Mutating a nanobody against an LprI family protein

The target is a lysozyme inhibitor LprI family protein from Undibacterium.

Target sequence: MKSVHIAILALFYTLATTAAQAEIVCANINTPQEEARCMAGEVDKANKKLSSYLQAAKSRLQQEDDNKLDLDATQRAWENYRSAHCDDVYTYWASGSIRYRQSAQCQLDLTLTRTRDVWQAYLTFADSTPALLPAP

Starting nanobody, numbered sequentially along the chain: QVQLQESGGGLVQPGGSLRLSCAASGSISKFLQVGWYRQPPGKQREWVATIYRYVPNLYADSVKGRFAISRDNAKNTVYLQMNDLKPEDTAVYYCNAKENDVESWGQGTQVTVSS

Co-folded model of the target and the binder:
């Protein structure tokens, strides 16, 4: 009887994940003024998107006969928080030229997060019903 | 284009203060940026300060801590508060507004700081 050696080839899949590196907005800008303008444009786009998602949330809630939510009051409180926190970021970087970019990035990141929070809270459903707007 | 009109210039002693105004013919809140520039006698126009939507105001090094730019959307006006004025601040001051590819300039207001 010849012994048959079964070689178990363990196929190790090395998953070469190309980590999608988040693109740094407003890269390769030569002057602080051009960088600030570019950053202001990105924040403006994010605020326009937030405004459209807030309007959709208000429209959904106004279809309720007894809507008691004041999303405008909540949004004012959030805007005050964003301002205070991003001012703290600016102050934290006090002597560095990077403080302007860090404060502007703070504005952008908080606005994108707020849009996701509004979407999650008001534009989705607990079941499999499709959301009223795409995930931001 | 929007029409811009500067005002508030004048003669002031060193250490004094002035507030410049830039009034817009349309809603100033729609502009991504509004800035102040100045042209000293015999020199090229130079940037002074810019107010942006949503991001920190930016200042030229020569005016940091002395000048403050602000906006009043209800009055469609941008201000330049100038404190601790120096003879080197003597110039014609211009307001500039930008939205996308559209740029508008005011006609300027004279500021003279003399001892």
């Amino acid at each position: 009887m010849k012994s048959v050696h079964i070689a178990i080839l363990a196929l190790f899949y090395t998953l070469a994940t190309t980590a999608a590196q988040a693109e740094i907005v407003c890269a390769n800008i030569n002057t602080p003024q051009e960088e600030a303008r570019c950053m202001a444009g990105e924040v403006d786009k994010a605020n326009k998107k937030l405004s459209s998602y807030l309007q959709a949330a208000k429209s959904r809630l106004q279809q309720e006969d007894d809507n008691k939510l004041d999303l405008d009051a909540t949004q004012r409180a959030w805007e005050n928080y964003r301002s205070a926190h991003c001012d703290d970021v600016y102050t934290y970087w006090a002597s560095g030229s990077i403080r302007y970019r860090q404060s502007a990035q703070c504005q952008l990141d908080l606005t994108l997060t707020r849009t996701r929070d509004v979407w999650q809270a008001y534009l989705t459903f607990a079941d499999s019903t499709p959301a009223l707007l795409p995930a931001p | 284009q929007v029409q811009l009109q500067e005002s508030g210039g004048g003669l002031v002693q060193p250490g004094g203060s002035l507030r410049l105004s830039c009034a817009a013919s349309g809603s100033i809140s729609k502009f991504l940026q509004v800035g102040w520039y100045r042209q000293p006698p015999g020199k090229q126009r130079e940037w002074v300060a810019t107010i942006y939507r949503y991001v920190p105001n930016l200042y030229a090094d020569s005016v940091k801590g002395r000048f403050a730019i602000s906006r009043d959307n209800a009055k469609n006006t941008v201000y330049l508060q100038m404190n601790d004025l120096k003879p080197e601040d003597t110039a014609v001051y211009y307001c500039n507004a930008k939205e996308n590819d559209v740029e508008s300039w005011g006609q300027g207001t004279q500021v003279t700081v003399s001892s």

All structures and binding effects here are model predictions, and experiments might show something different.

The first trial makes two mutations in the nanobody's CDR2 loop, Y52I and R53H. Y52 rests against target A40, while R53 has no steady partner. The calculation disfavors the pair, so the starting design remains the parent, the design on which new mutations are made. The variant has no reliable predicted pose, and the loss cannot be assigned to either mutation.

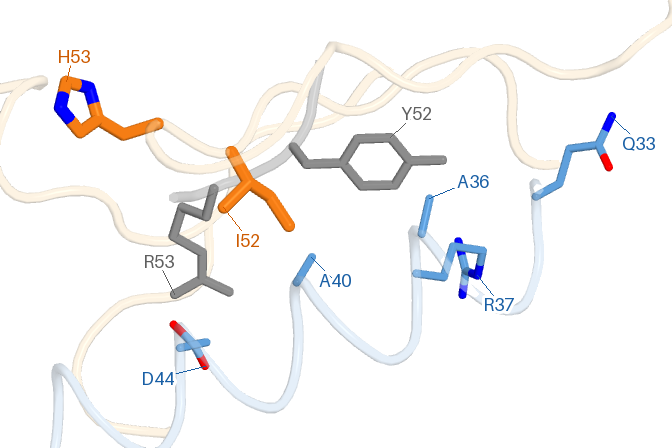
Y52I and R53H near target Q33, A36, R37, A40 and D44, with old side chains in gray, new ones in orange and target residues in blue. Each close-up shows one of several predicted models, with close polar atoms joined by dashes; the text counts only contacts that most of the models share.

Trial 2 combines Y54A and V55T. Binder Y54 lies against target V43, and V55 grazes target A36, M39, A40 and A104. This variant is also disfavored, and it cannot be placed with confidence. Both mutations reduce nonpolar surface, which may weaken a small interface.

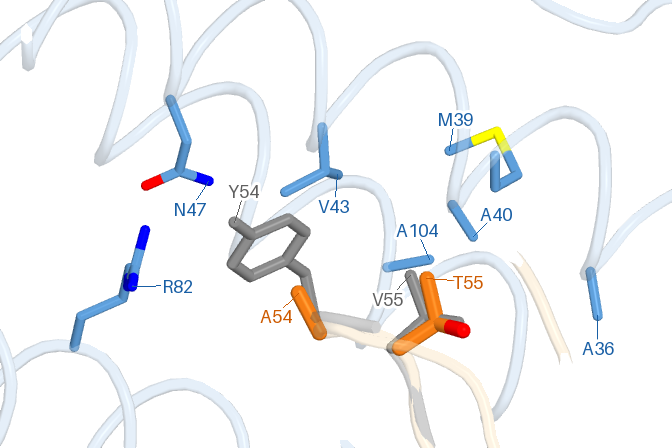
Y54A and V55T, laid onto the parent's pose, near target A36, A40, V43 and A104.

In trial 3, Y52K alone replaces the ring that touches target A40. The calculation disfavors it and finds no dependable pose. The methyl group of an alanine offers nothing to a charge, so a flexible lysine is probably a poor substitute for a flat ring here.

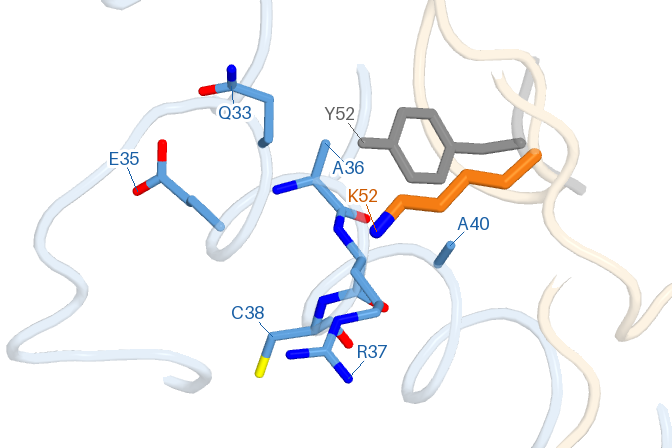
Y52K, laid onto the parent's pose, near target A36, R37 and A40.

Trial 4 changes both tyrosines, through Y52T and Y54M, at the contacts with target A40 and V43. The parent is favored over this variant, whose placement is uncertain. A short threonine and a flexible methionine may fail to reproduce the broad, rigid surfaces of the rings.

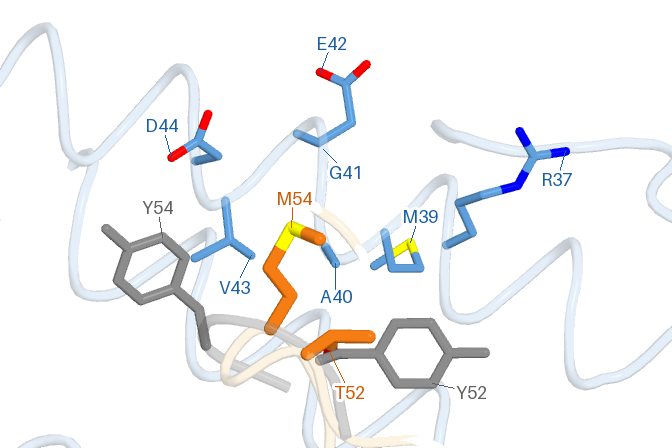
Y52T and Y54M, laid onto the parent's pose, near target R37, A40, V43 and D44.

Trial 5 makes N57S, at a binder residue with no consistent target contact. The calculation is essentially indifferent, and the parent is kept. S57 finds no steady partner either, which fits the outcome, although binder Y54 picks up a contact with target S103.

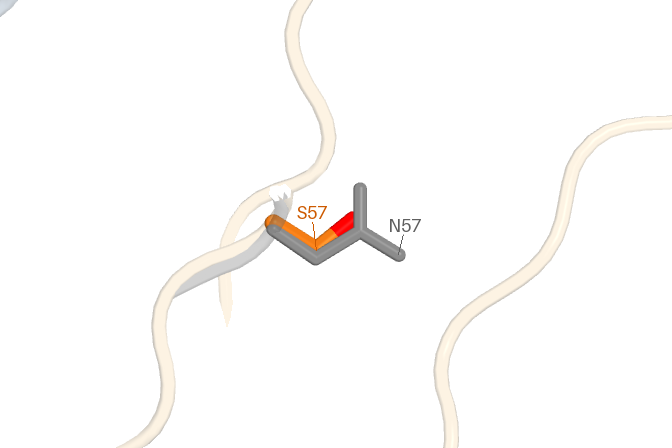
N57S, with the parent laid onto the new pose and no target residue close enough to draw.

Trial 6 pairs Y52I with Y54K, again replacing the rings on target A40 and V43. The result is disfavored, with no trustworthy pose. Every variant so far that removes either ring has lost ground, suggesting that these rings help seat the loop.

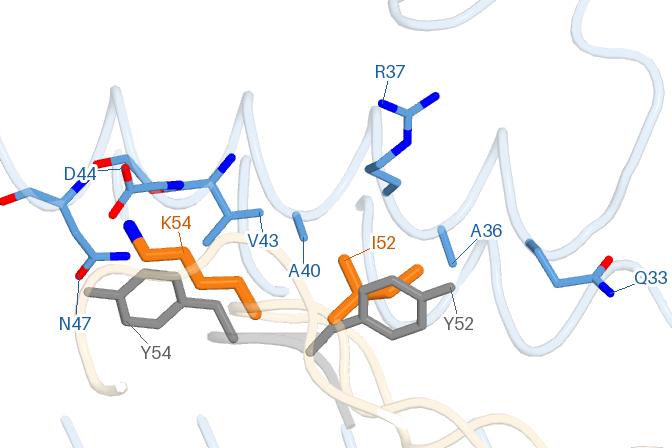
Y52I and Y54K, laid onto the parent's pose, near target A40, V43, D44 and N47.

Trial 7 joins Q33S in CDR1 to Y52F. The binder's Q33 has no steady contact, and Y52 lies on target A40. The calculation favors this pair, and it becomes the parent. The pose shifts: S33 forms a hydrogen bond to target R37, and F52 spreads across target A36, R37 and A40. A ring without its hydroxyl may suit this alanine-rich helix face, although either mutation could be responsible. The shift also brings like charges together, with binder K98 against target R37 and binder E99 near target D44.

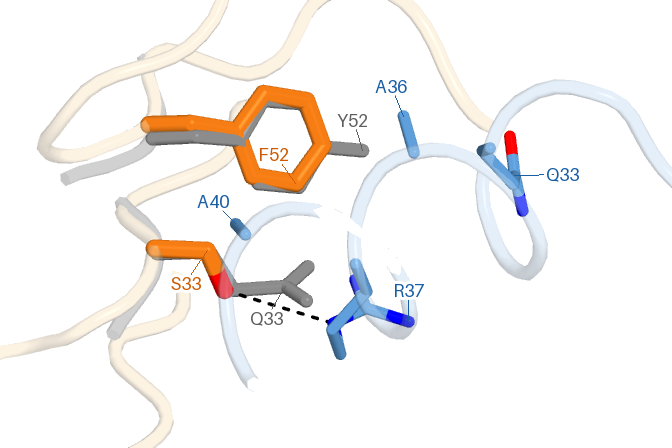
Binder Q33S and Y52F near target Q33, A36, R37 and A40.

Trial 8 makes L58M, where the parent's leucine touches target P32, Q33 and Y100. The mutation is favored and carried forward. M58 keeps the same partners, so its unbranched, flexible chain may simply fit among them better. Nearby, binder S33 trades its hydrogen bond to target R37 for packing, V55 moves from target A104 to Y100, and F52 loses touch with target A40.

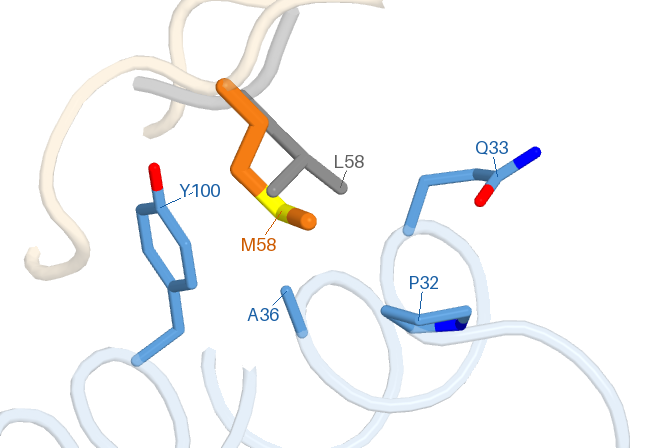
L58M near target P32, Q33, A36 and Y100.

Trial 9 introduces Y54L and P56D. In the parent, Y54 lies along target V43, D44 and N47, with a hydrogen bond to D44 and a backbone hydrogen bond to target Q107. P56 sits against target Y90 and Y100. The calculation strongly disfavors the pair and yields no reliable pose. Leucine lacks the reach and polar tip of tyrosine, and aspartate puts a charge where proline met aromatic rings. Either change could be costly.

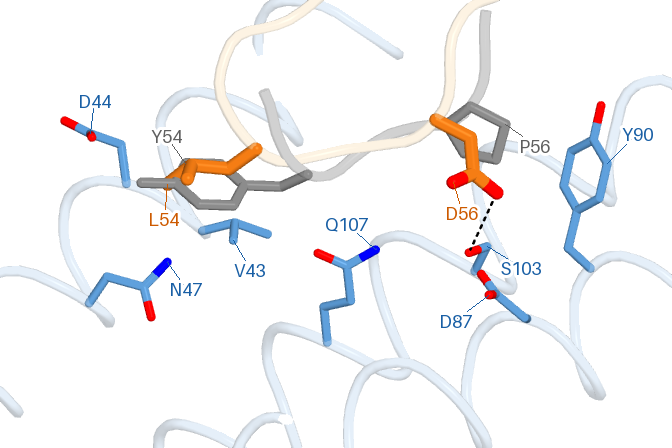
Y54L and P56D near target V43, D44, N47, Y90 and Q107.

Trial 10 enlarges two rings with F52W and Y54W. F52 touches target A36 and R37, while Y54 occupies the patch around target V43. This variant is heavily disfavored. Yet both tryptophans keep the old contacts and add target A40, and binder M58 gains target A36, while S33 loses target R37. These contacts do not explain so large a drop.

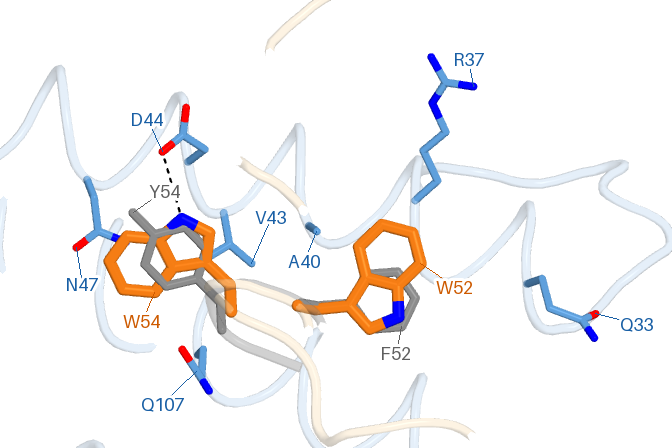
F52W and Y54W near target R37, A40, V43, D44 and N47.

In trial 11, F52W comes with K98F in CDR3. Both old residues touch target R37, the lysine with a like charge, and F52 also meets target A36. The calculation disfavors the combination. F98 stays against R37 without the repulsion, W52 adds target A40, and binder S33 again loses R37. The bulk of tryptophan may offset any electrostatic relief, but the two effects are not separated.

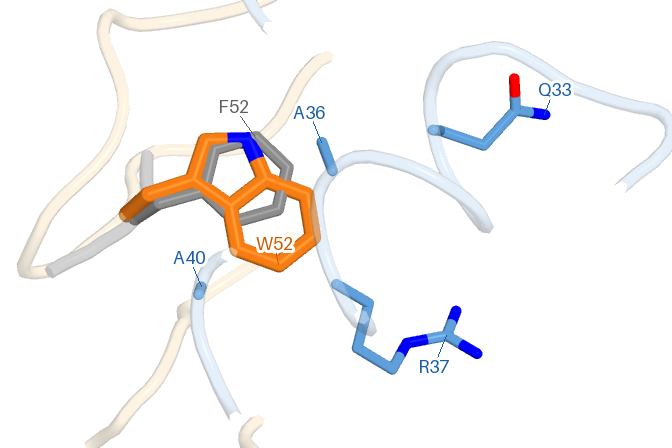
F52W near target Q33, A36, R37 and A40.

Trial 12 makes N57Y, at a residue that now has a backbone hydrogen bond to target Y100. The mutation is disfavored. Y57 only brushes Y100 and the bond is gone, although binder F52 regains target A40. A large ring here probably disturbs the local backbone, whereas the small serine was tolerated in the earlier parent.

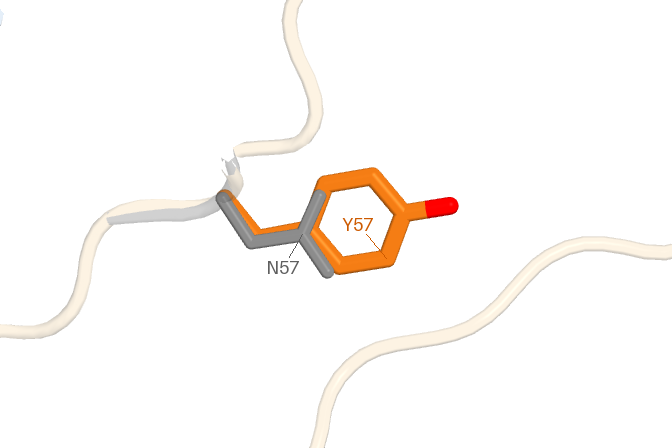
N57Y, with no target residue close enough to draw.

Trial 13 combines F52Y and V55Y. F52 contacts target A36 and R37, and V55 contacts target A40 and Y100. The calculation disfavors the pair by a wide margin. The nanobody adopts a different pose, in which Y52 keeps only A36, while Y55 hydrogen bonds to target E35 and lies against E35, A36, Y100 and A104. Tyrosine may be too large for the space valine filled, and new contacts need not repay the loss of the original fit.

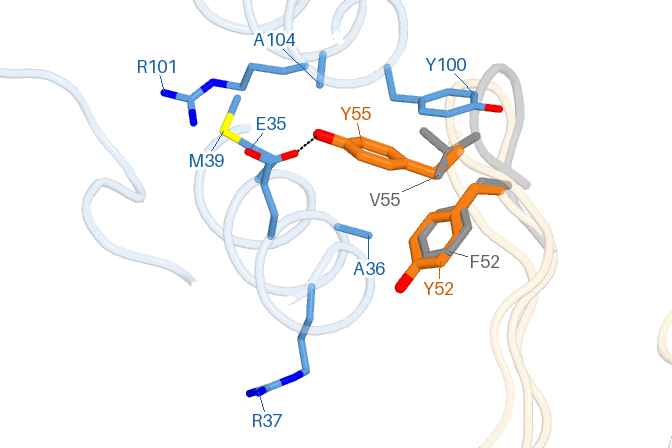
F52Y and V55Y, with the parent laid onto the new pose, near target E35, A36, R37, Y100 and A104.

Trial 14 makes P56A and M58Q. P56 rests on target Y90 and Y100, and M58 on target P32, Q33 and Y100. The pair is strongly disfavored, and no clear pose emerges. Shrinking one side chain and making the other polar likely erodes the packing around Y100, and losing proline may also loosen the loop.

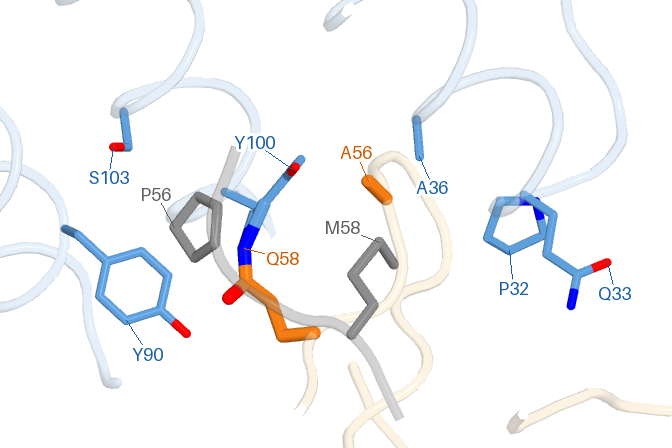
P56A and M58Q near target P32, Q33, Y90 and Y100.

Trial 15 brings F52D and M58A, replacing the ring on target A36 and R37 and the methionine on target P32, Q33 and Y100. Again the calculation strongly disfavors the variant and cannot place it reliably. Aspartate could in principle attract R37, but that apparently does not make up for removing nonpolar surface at both positions.

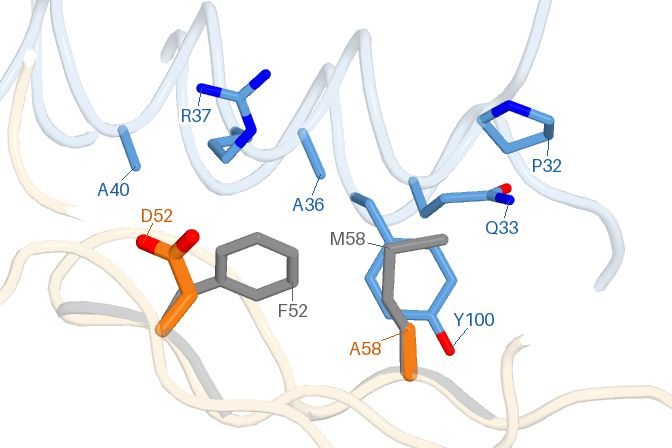
F52D and M58A, laid onto the parent's pose, near target P32, Q33, A36, R37 and Y100.

Trial 16 couples F52W with P56R. The parent's F52 meets target A36 and R37, and its P56 meets target Y90 and Y100. The variant is disfavored. W52 adds target A40, and R56 keeps Y90 and forms a salt bridge with target D87. However, R56 and V55 lose Y100, binder Y54 loses its hydrogen bond to target D44, and binder R53 approaches the like charge of target K48. These disturbances may outweigh the new bridge.

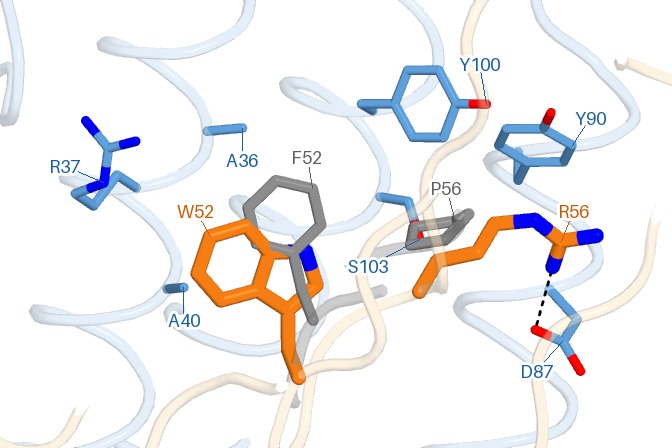
F52W and P56R near target A36, R37, D87, Y90 and Y100.

Trial 17 makes V55L and K98D. V55 touches target A40 and Y100, and K98 presses its positive charge against target R37. The calculation favors the pair, which becomes the parent. L55 lies on target A36, A40 and A104, and binder F52 recovers A40. D98 forms a salt bridge with R37, as does binder E103, while S33 loses that contact. Turning repulsion into attraction is a plausible source of the gain, though leucine's fit among the alanines may also contribute.

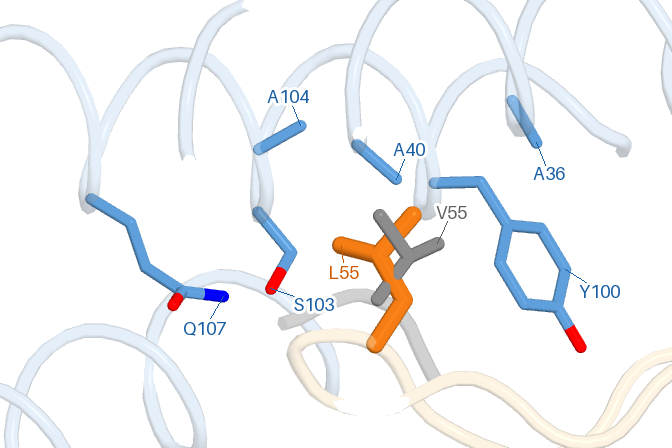
V55L near target A36, A40, Y100 and A104.

Trial 18 combines L32S in CDR1 with N57D. L32 lies against target A40, G41 and D44, and N57 makes the backbone hydrogen bond to target Y100. This pair is favored and kept. S32 still touches A40 and D44, and D57 preserves the backbone bond. Binder N96 gains a hydrogen bond to target R37, and binder D101 a salt bridge with target K45, while Y54 loses target D44 and L55 loses target A36. A smaller residue at 32 may let CDR3 settle closer, but neither mutation is tested alone.

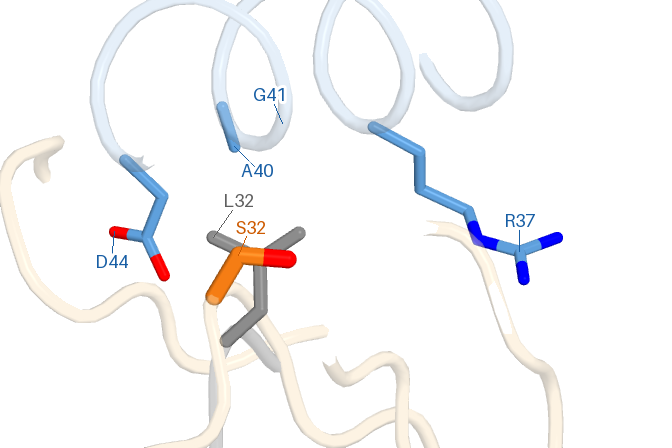
L32S near target R37, A40, G41 and D44.

This variant is the best design overall, and the calculation strongly favors it over the start. It carries L32S, Q33S, Y52F, V55L, N57D, L58M and K98D, and its interface is predicted with confidence.

Final sequence: QVQLQESGGGLVQPGGSLRLSCAASGSISKFSSVGWYRQPPGKQREWVATIFRYLPDMYADSVKGRFAISRDNAKNTVYLQMNDLKPEDTAVYYCNADENDVESWGQGTQVTVSS

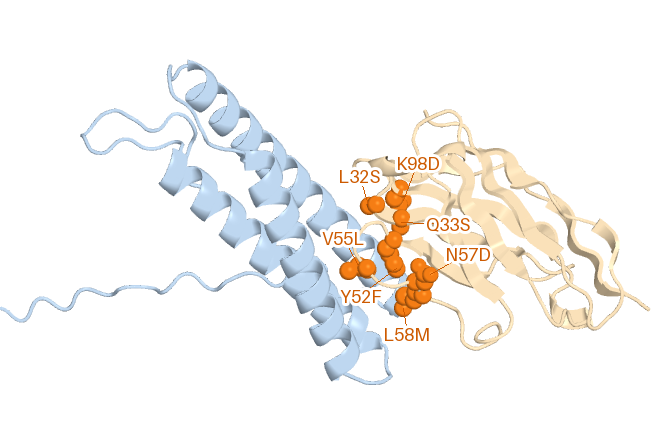
The final complex, with the target in pale blue, the binder in pale orange and side chains that differ from the start as orange spheres.

Against this target, the predictions favor a closely fitted, largely nonpolar CDR2. Binder F52 covers target A36 and A40, Y54 lies along target V43 and N47, and a medium aliphatic residue at 55 meets target A40 and A104. Proline at 56 rests on target Y90, a compact residue at 57 keeps the backbone bond to target Y100, and methionine at 58 fits among target P32, Q33 and Y100. Only the gain from that methionine is isolated by a single mutation.

Around this core, the predictions favor small serines at binder positions 32 and 33 and complementary polar partners for the target's charges. Binder N96, D98 and E103 engage target R37, binder R53 pairs with target D44, and binder D101 and N100 meet target K45 and K48, respectively. The disfavored variants, most of them double mutants, suggest avoiding nonaromatic residues or tryptophan at 52 and 54, large rings at 55 and 57, replacement of P56, and small or polar residues at 58. A positive charge facing target R37 also appears best avoided.